Substitutions in a minibinder against a Cryobacterium PASTA domain-containing protein

The target was a PASTA domain-containing protein from an unclassified Cryobacterium.

Target sequence: MRGQSLAKAQAALESAGFTVVDGGATASELPSGTVARSAPAGGTTASPDSTVTVYTSDATLKLLPDVIGLSESVARARLTGYSVVTVAEIMTDPEQVGKVNAMTPRSGSLARAGDTVTLTVGALG

Starting binder sequence: SPEDEEERLIRLLAAASIARLLTEGVDGRVAYRIFEREARRRLRNPEAIRRALEILRRVLRILES

This is the structural model for those sequences.
């Protein structure tokens, strides 16, 4: 149930007898202003007696799209806003020339605007 | 006292479960089953177990509304 509004999270915690402190914004991929983290963290038992601090998303992170198998030009279009670096890999299959066969970080990784994304693209020998 | 210790334990279990619901992709039904298992394992008084489960049900109603 990630991405709850601060108001709902506060109501839920208060109904269970906790005091809620707004800890401010934190980096997250969730919509701006929704709950992203807590102290104590989810699933822990450390010091949860009466106070829970809640941190809201500033929406500065994005999940990297999967660009494997796309042409370099299409992959770069999908990665607008990132610093894309291309490295060549020699291929014997002409159909793989110009296509992305690896990316770093992997798809689904969290990234910030301007982060470096390295694509391995097939090339002729 | 035994009552104070039991109430503290209810609060600890509730905090862990609520924090997990808010910050992880845990489904409410899964969270409830985990919480119920822990409550029955750690609380001895049947009334305390019932109070604990009622707390989490109230929380889930708020979050799912």
């Amino acid at each position: 149930m990630r991405g709850q509004s601060l108001a709902k999270a506060q109501a839920a915690l208060e109904s269970a007898g906790f005091t809620v402190v707004d800890g401010g914004a934190t980096a997250s991929e969730l919509p701006s202003g929704t709950v992203a983290r807590s102290a104590p963290a989810g699933g822990t038992t450390a010091s949860p007696d009466s106070t829970v601090t809640v941190y809201t998303s500033d929406a500065t992170l994005k999940l990297l799209p999967d660009v494997i198998g796309l042409s370099e030009s299409v992959a770069r279009a999908r990665l607008t806003g990132y610093s894309v670096v291309t490295v060549a890999e020699i291929m014997t299959d002409p159909e793989q020339v110009g296509k992305v066969n690896a990316m770093t970080p992997r798809s689904g990784s969290l990234a910030r605007a301007g982060d470096t994304v390295t694509l391995t693209v097939g090339a002729l020998g | 006292s035994p009552e104070d210790e039991e109430e503290r334990l209810i609060r600890l279990l509730a905090a862990a479960s609520i924090a997990r619901l808010l910050t992880e992709g845990v489904d409410g039904r899964v969270a409830y089953r985990i919480f119920e298992r822990e409550a029955r394992r750690r609380l001895r008084n049947p009334e305390a177990i019932r109070r604990a489960l009622e707390i989490l049900r109230r929380v889930l109603r708020i979050l799912e509304s």

All structures, and each verdict on whether binding rose, fell or held, were computed rather than measured.

1. For the V26I+V59N variant, the interface was predicted to bind far worse than that of the starting design, which remained the incumbent. Binder loop residue V26 had formed a backbone hydrogen bond with target M1, while V59 in helix 3 lay against target A12. The variant could not be placed reliably on the target. A polar amide may have suited the methyl group of A12 poorly, but the two substitutions were not separated.

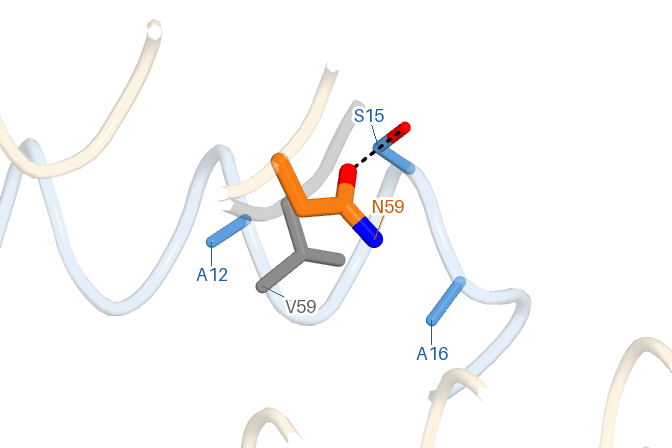
V59N near target A12, S15 and A16, with the old side chain in gray, the new one in orange and target residues in blue. These views use one predicted model apiece and draw its polar contacts as dashes; the discussion ignores those that don't recur across predictions.

2. A14V+R58M made predicted binding far weaker than the incumbent's. Binder A14 in helix 1 had only grazed target F18, and R58 in helix 3 had rested against target S15 and hydrogen-bonded to its backbone. No dependable complex emerged, leaving the cause open. One possibility was that valine, which branches close to the backbone, fitted poorly at position 14.

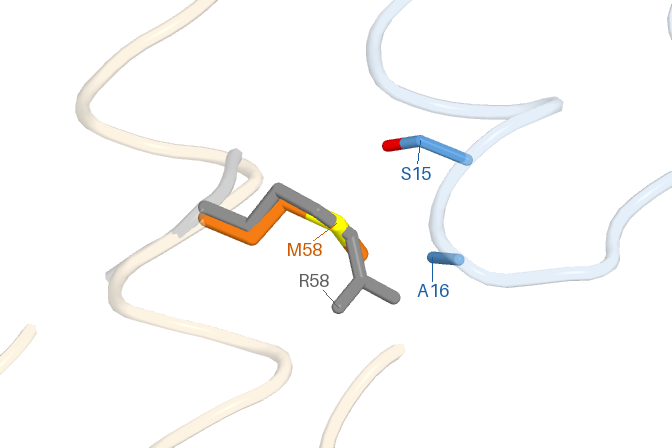
R58M beside target S15 and A16.

3. The L12S+A15M variant, set against the incumbent, was a stronger predicted binder. In helix 1, binder S12 gave up leucine's contact with target P48 and only brushed T45 and A46. Binder M15 kept alanine's contact with target F18 and also reached P40 and V52. The long, flexible methionine plausibly filled this nonpolar patch better, although serine may also have contributed. Both substitutions were carried forward in the new incumbent.

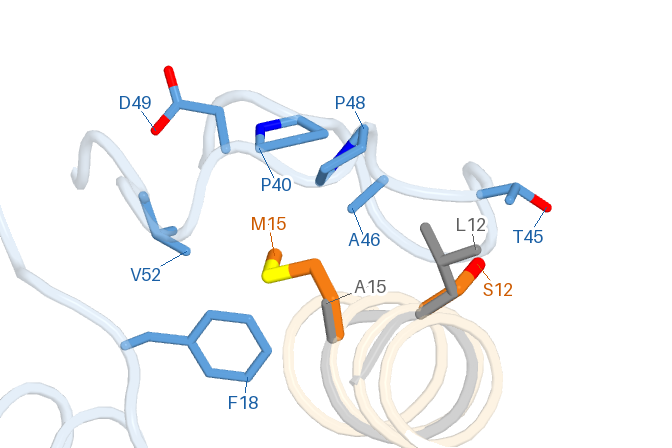
A15M and L12S among target F18, P40, T45, A46, P48 and V52.

4. M15G+L21I was computed as a probable loss in affinity, and the incumbent stood. Where binder M15 had engaged target F18, P40 and V52, glycine scarcely reached F18. Binder I21 met target M1 as leucine had, while binder T23 lost contact with target S38. Removal of the methionine side chain seemed the likelier cause, and glycine also tends to destabilize helices.

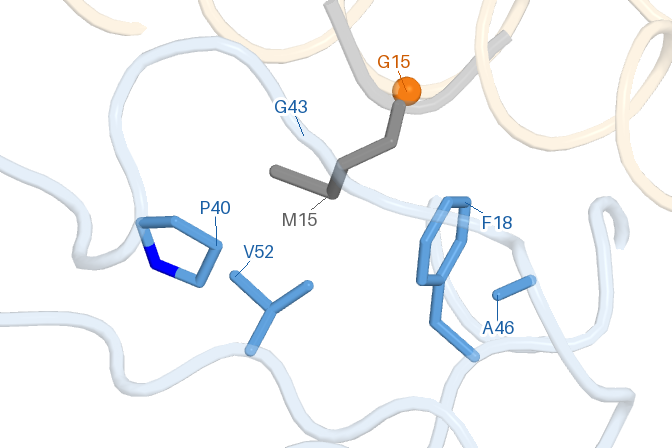
M15G with target F18, P40 and V52.

5. For I18G+L22F, the modelled interface bound far worse than the incumbent's. Both positions lay in binder helix 1, where I18 had contacted target L13, and L22 had nestled among target Q4, A9 and L13. The variant had no trustworthy placement. Glycine may have left a gap, or the rigid phenylalanine ring may have fitted badly in leucine's space.

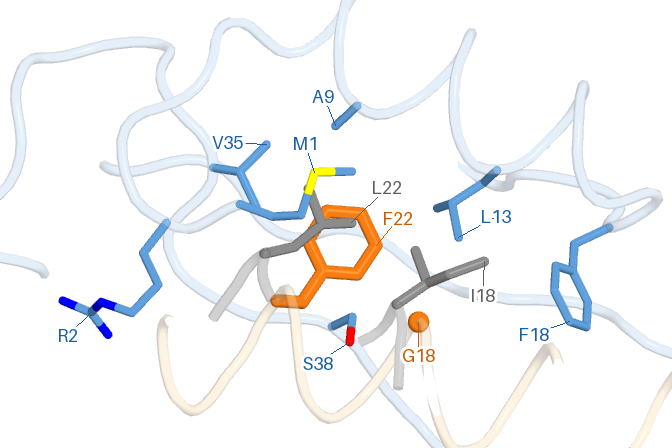
L22F and I18G with target A9, L13, F18, V35 and S38.

6. R11K+A16Q left predicted binding about the same, and neither substitution was kept. In helix 1, binder R11 had made only glancing contacts, whereas K11 lay against target F18 and hydrogen-bonded to S50 and the G17 backbone. Binder Q16 retained the backbone hydrogen bond with target G43 and added contact with T44. Binder R20 and T23, however, parted from target G42 and S38, respectively, so gains and losses may have cancelled.

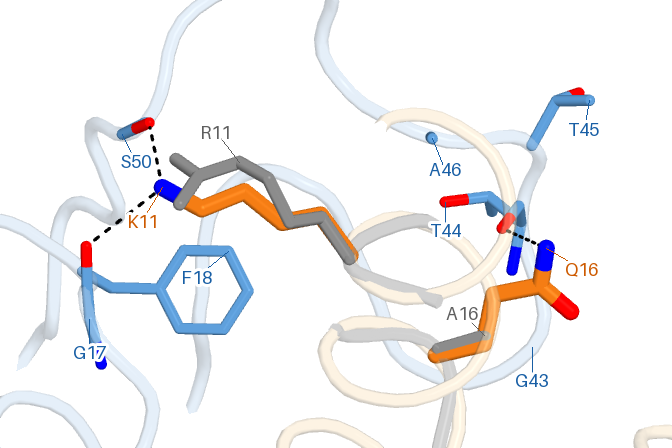
R11K and A16Q near target G17, F18, G43, T44 and S50.

7. Compared with the incumbent, R8I+L22Q was predicted to be a far weaker binder. Binder R8, early in helix 1, had leaned on target P48, and L22 on target Q4, A9 and L13. The new contacts could not be read because the variant's position was uncertain. Glutamine may have paid a price for shedding water in leucine's largely nonpolar site, though a contribution from R8I could not be excluded.

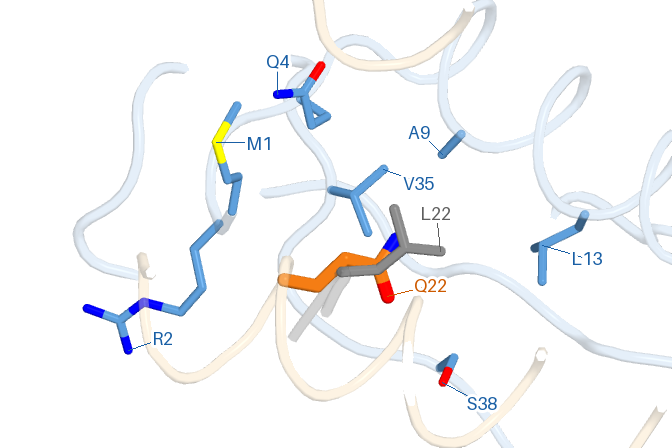
L22Q among target Q4, A9, L13, V35 and S38.

8. The prediction for S17G+R58K was that affinity probably differed little, so the incumbent was retained. Neither serine nor glycine at binder position 17 in helix 1 held a steady contact with the target. Binder K58 lacked arginine's hydrogen bond to target S15 and only skimmed that residue. Elsewhere, binder M15 gained target S50 and binder I18 gained target F18, while binder T23 lost target S38. The hydrogen bond from position 58 appeared dispensable.

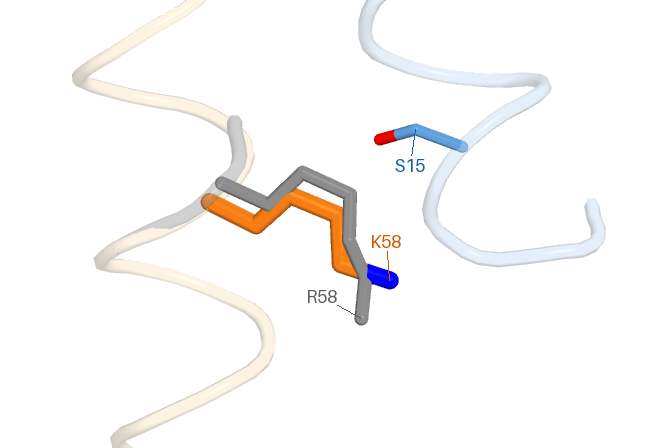
R58K beside target S15.

9. For R8V+R58Q, the interface was expected to bind much like that of the incumbent, which stayed in place. Binder V8 lost arginine's contact with target P48, Q58 made only slight contact with target S15, and binder T23 again left target S38. That both arginines could be replaced together suggested that neither contributed much in this design.

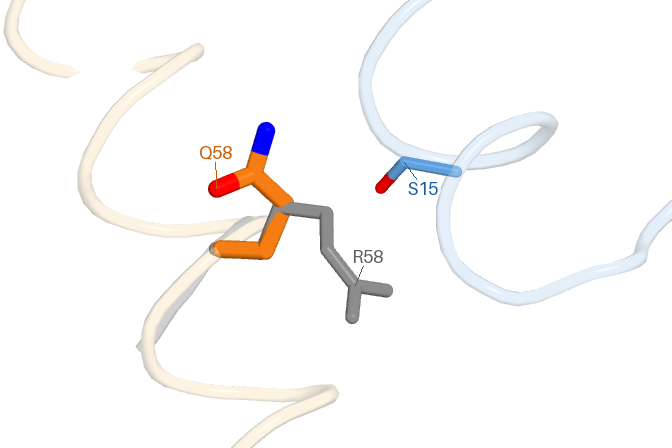
R58Q next to target S15.

10. R11A+M15A weakened predicted binding relative to the incumbent. Binder A11 kept only a faint contact with target F18, and A15 met F18 but fell short of target P40 and V52. The backbone hydrogen bond between binder A16 and target G43 also disappeared, as did the contacts of binder R20 and T23 with target G42 and S38. Together with steps 3 and 4, this pointed to a benefit from a long side chain at position 15.

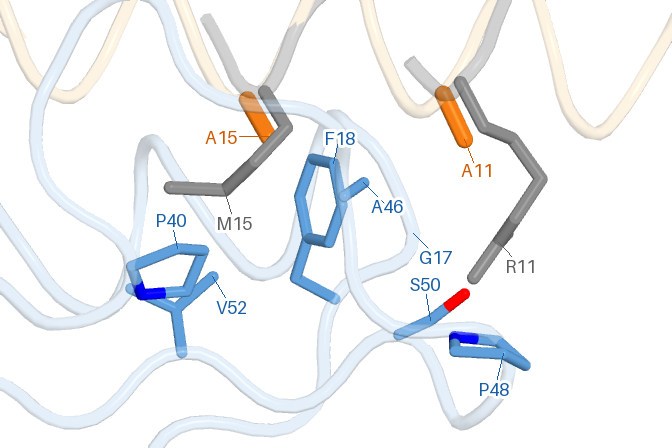
M15A and R11A with target G17, F18, P40, P48, S50 and V52.

11. The A16Q+R58K variant was modelled as roughly equivalent to the incumbent and was not adopted. Binder Q16 contacted target T44 in place of G43, giving up the backbone hydrogen bond. Binder K58 lay against target S15 without hydrogen-bonding to it, and binder T23 lost target S38. Both substituted positions seemed tolerant of these polar side chains, in line with steps 6 and 8.

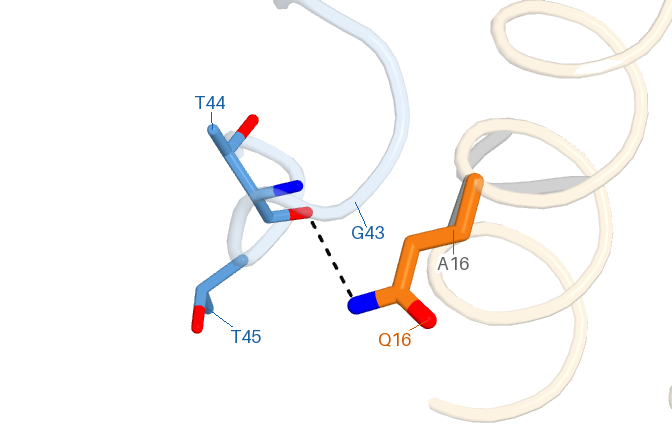
A16Q beside target G43, T44 and T45.

12. R20Y+L21Y gave a probable loss in computed affinity against the incumbent. The tyrosines in binder helix 1 kept the old partners, target G42 for position 20 and target M1 for position 21, and Y21 added a backbone hydrogen bond with M1. However, binder L22 lost target L13, binder L63 lost target M1, and binder T23 lost target S38. The bulky rings may have preserved their own contacts at the expense of nonpolar packing nearby.

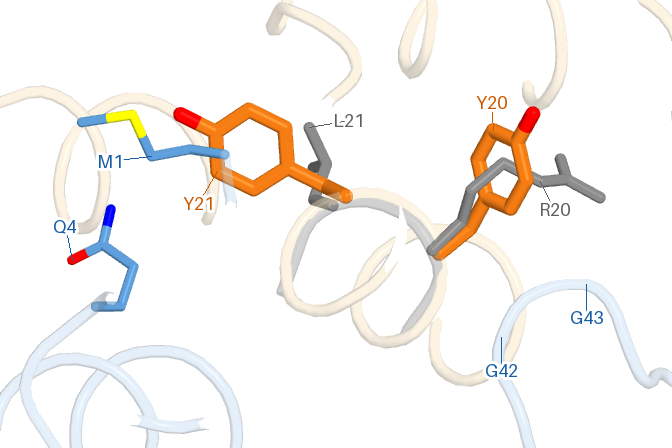
L21Y and R20Y with target M1, Q4, G42 and G43.

13. For I18L+L60M, the interface was predicted to bind worse than the incumbent's. Binder L18 kept isoleucine's contact with target L13 and added F18, while M60 in helix 3 settled against target M1, which leucine had hardly reached. These added contacts did not explain the loss.

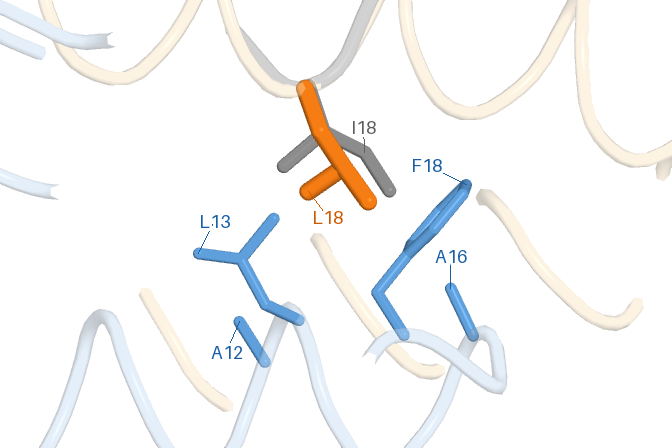
I18L among target A12, L13, A16 and F18.

14. R20K+E64S made no appreciable difference to predicted binding, and the incumbent was unchanged. Binder K20 lost arginine's contact with target G42. In helix 3, binder E64 had rested on target M1, whereas serine only brushed M1 and K8. Binder T23 once more lost target S38. These contacts therefore appeared to contribute little.

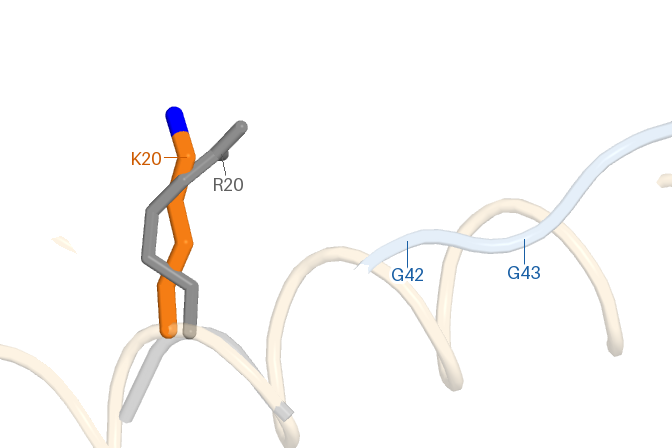
R20K near target G42 and G43.

15. Set against the incumbent, L22R+E64V was a far weaker binder in the prediction. The substitutions removed the binder leucine that met target Q4, A9 and L13 and the glutamate that met target M1, and no credible bound arrangement was found. Burying a charge at position 22 would probably be costly. Because aromatic, polar and charged replacements had all accompanied large losses, both the shape and the nonpolar character of leucine seemed to matter.

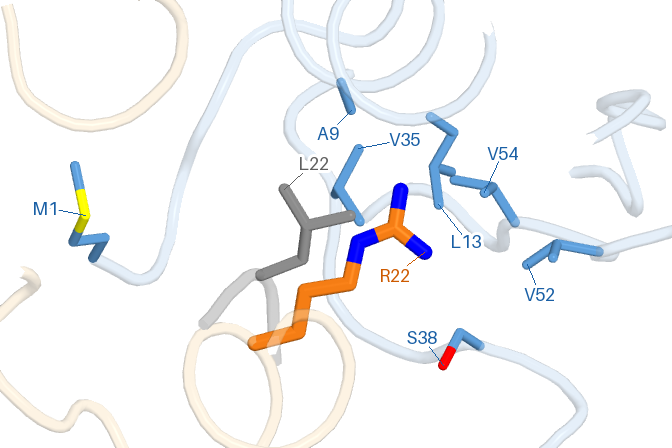
L22R, with the variant superimposed on the earlier design's bound position, near target A9, L13, V35, S38, V52 and V54.

16. R11K+A19L was computed as a probable gain in affinity and became the incumbent. In helix 1, binder A19 had only skirted target S38, P40, A41 and G42, whereas leucine fitted against L13, S38, P40 and V52. Binder K11 replaced arginine's glancing contacts with a hydrogen bond to the target G17 backbone and contacts with F18 and P48. Binder R8 also gained a salt bridge with target D49, and binder M15 reached target P48 and S50. Since R11K had brought no net gain alongside A16Q in step 6, leucine filling a nonpolar hollow was the more plausible explanation, although A19L was never tested alone.

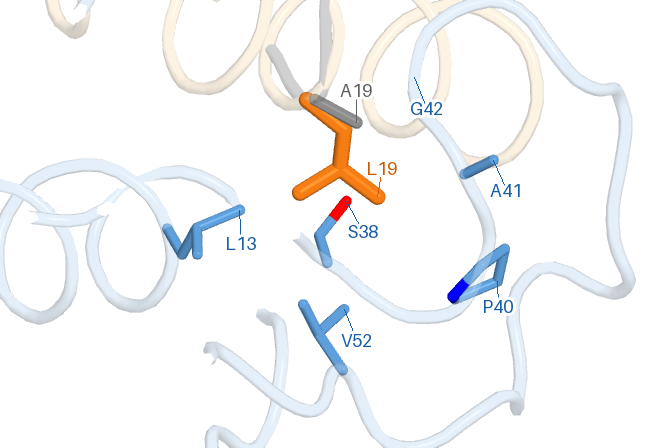
A19L among target L13, S38, P40, A41, G42 and V52.

The best design overall carried R11K+L12S+A15M+A19L. It was predicted to bind far better than the starting design, and its interface was modelled with confidence.

Final binder sequence: SPEDEEERLIKSLAMASILRLLTEGVDGRVAYRIFEREARRRLRNPEAIRRALEILRRVLRILES

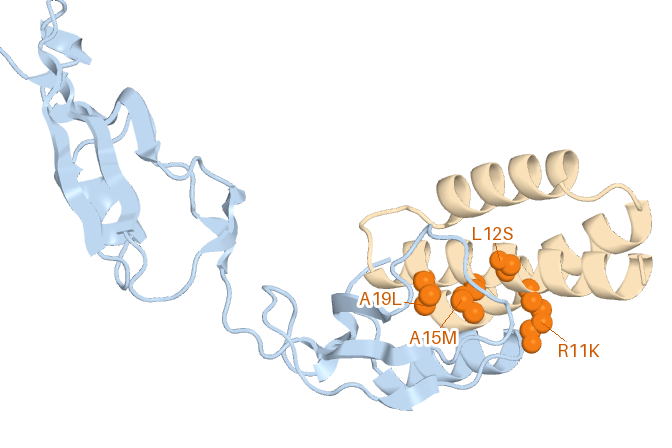
The whole final complex, with the target in pale blue, the binder in pale orange and the side chains that differ from the start as orange spheres.

Because substitutions always came in pairs, the preferences of single positions remained inferences. The predictions favored a continuous nonpolar face on binder helix 1: a long methionine at 15 against target F18, P40 and V52, isoleucine at 18 against target L13, leucine at 19 between target L13, S38, P40 and V52, and leucine at 22 among target Q4, A9 and L13. In helix 3, aliphatic I55, V59, I62 and L63 covered the target helix around A12 and A16, although only V59 was varied. Polar binder residues bordered this core, with R8 paired with target D49, and K11 and S12 hydrogen-bonded to the target backbone at G17 and A46.

The binder tolerated glutamine at 16, lysine at 20, lysine or glutamine at 58, and serine at 64. The predictions disfavored variants that replaced L22 or I18, shortened M15 or put tyrosines at 20 and 21, as well as V26I+V59N and A14V+R58M. Overall, they favored filling the target's nonpolar surface with closely fitting, nonaromatic side chains, and additional contacts alone did not ensure a predicted gain.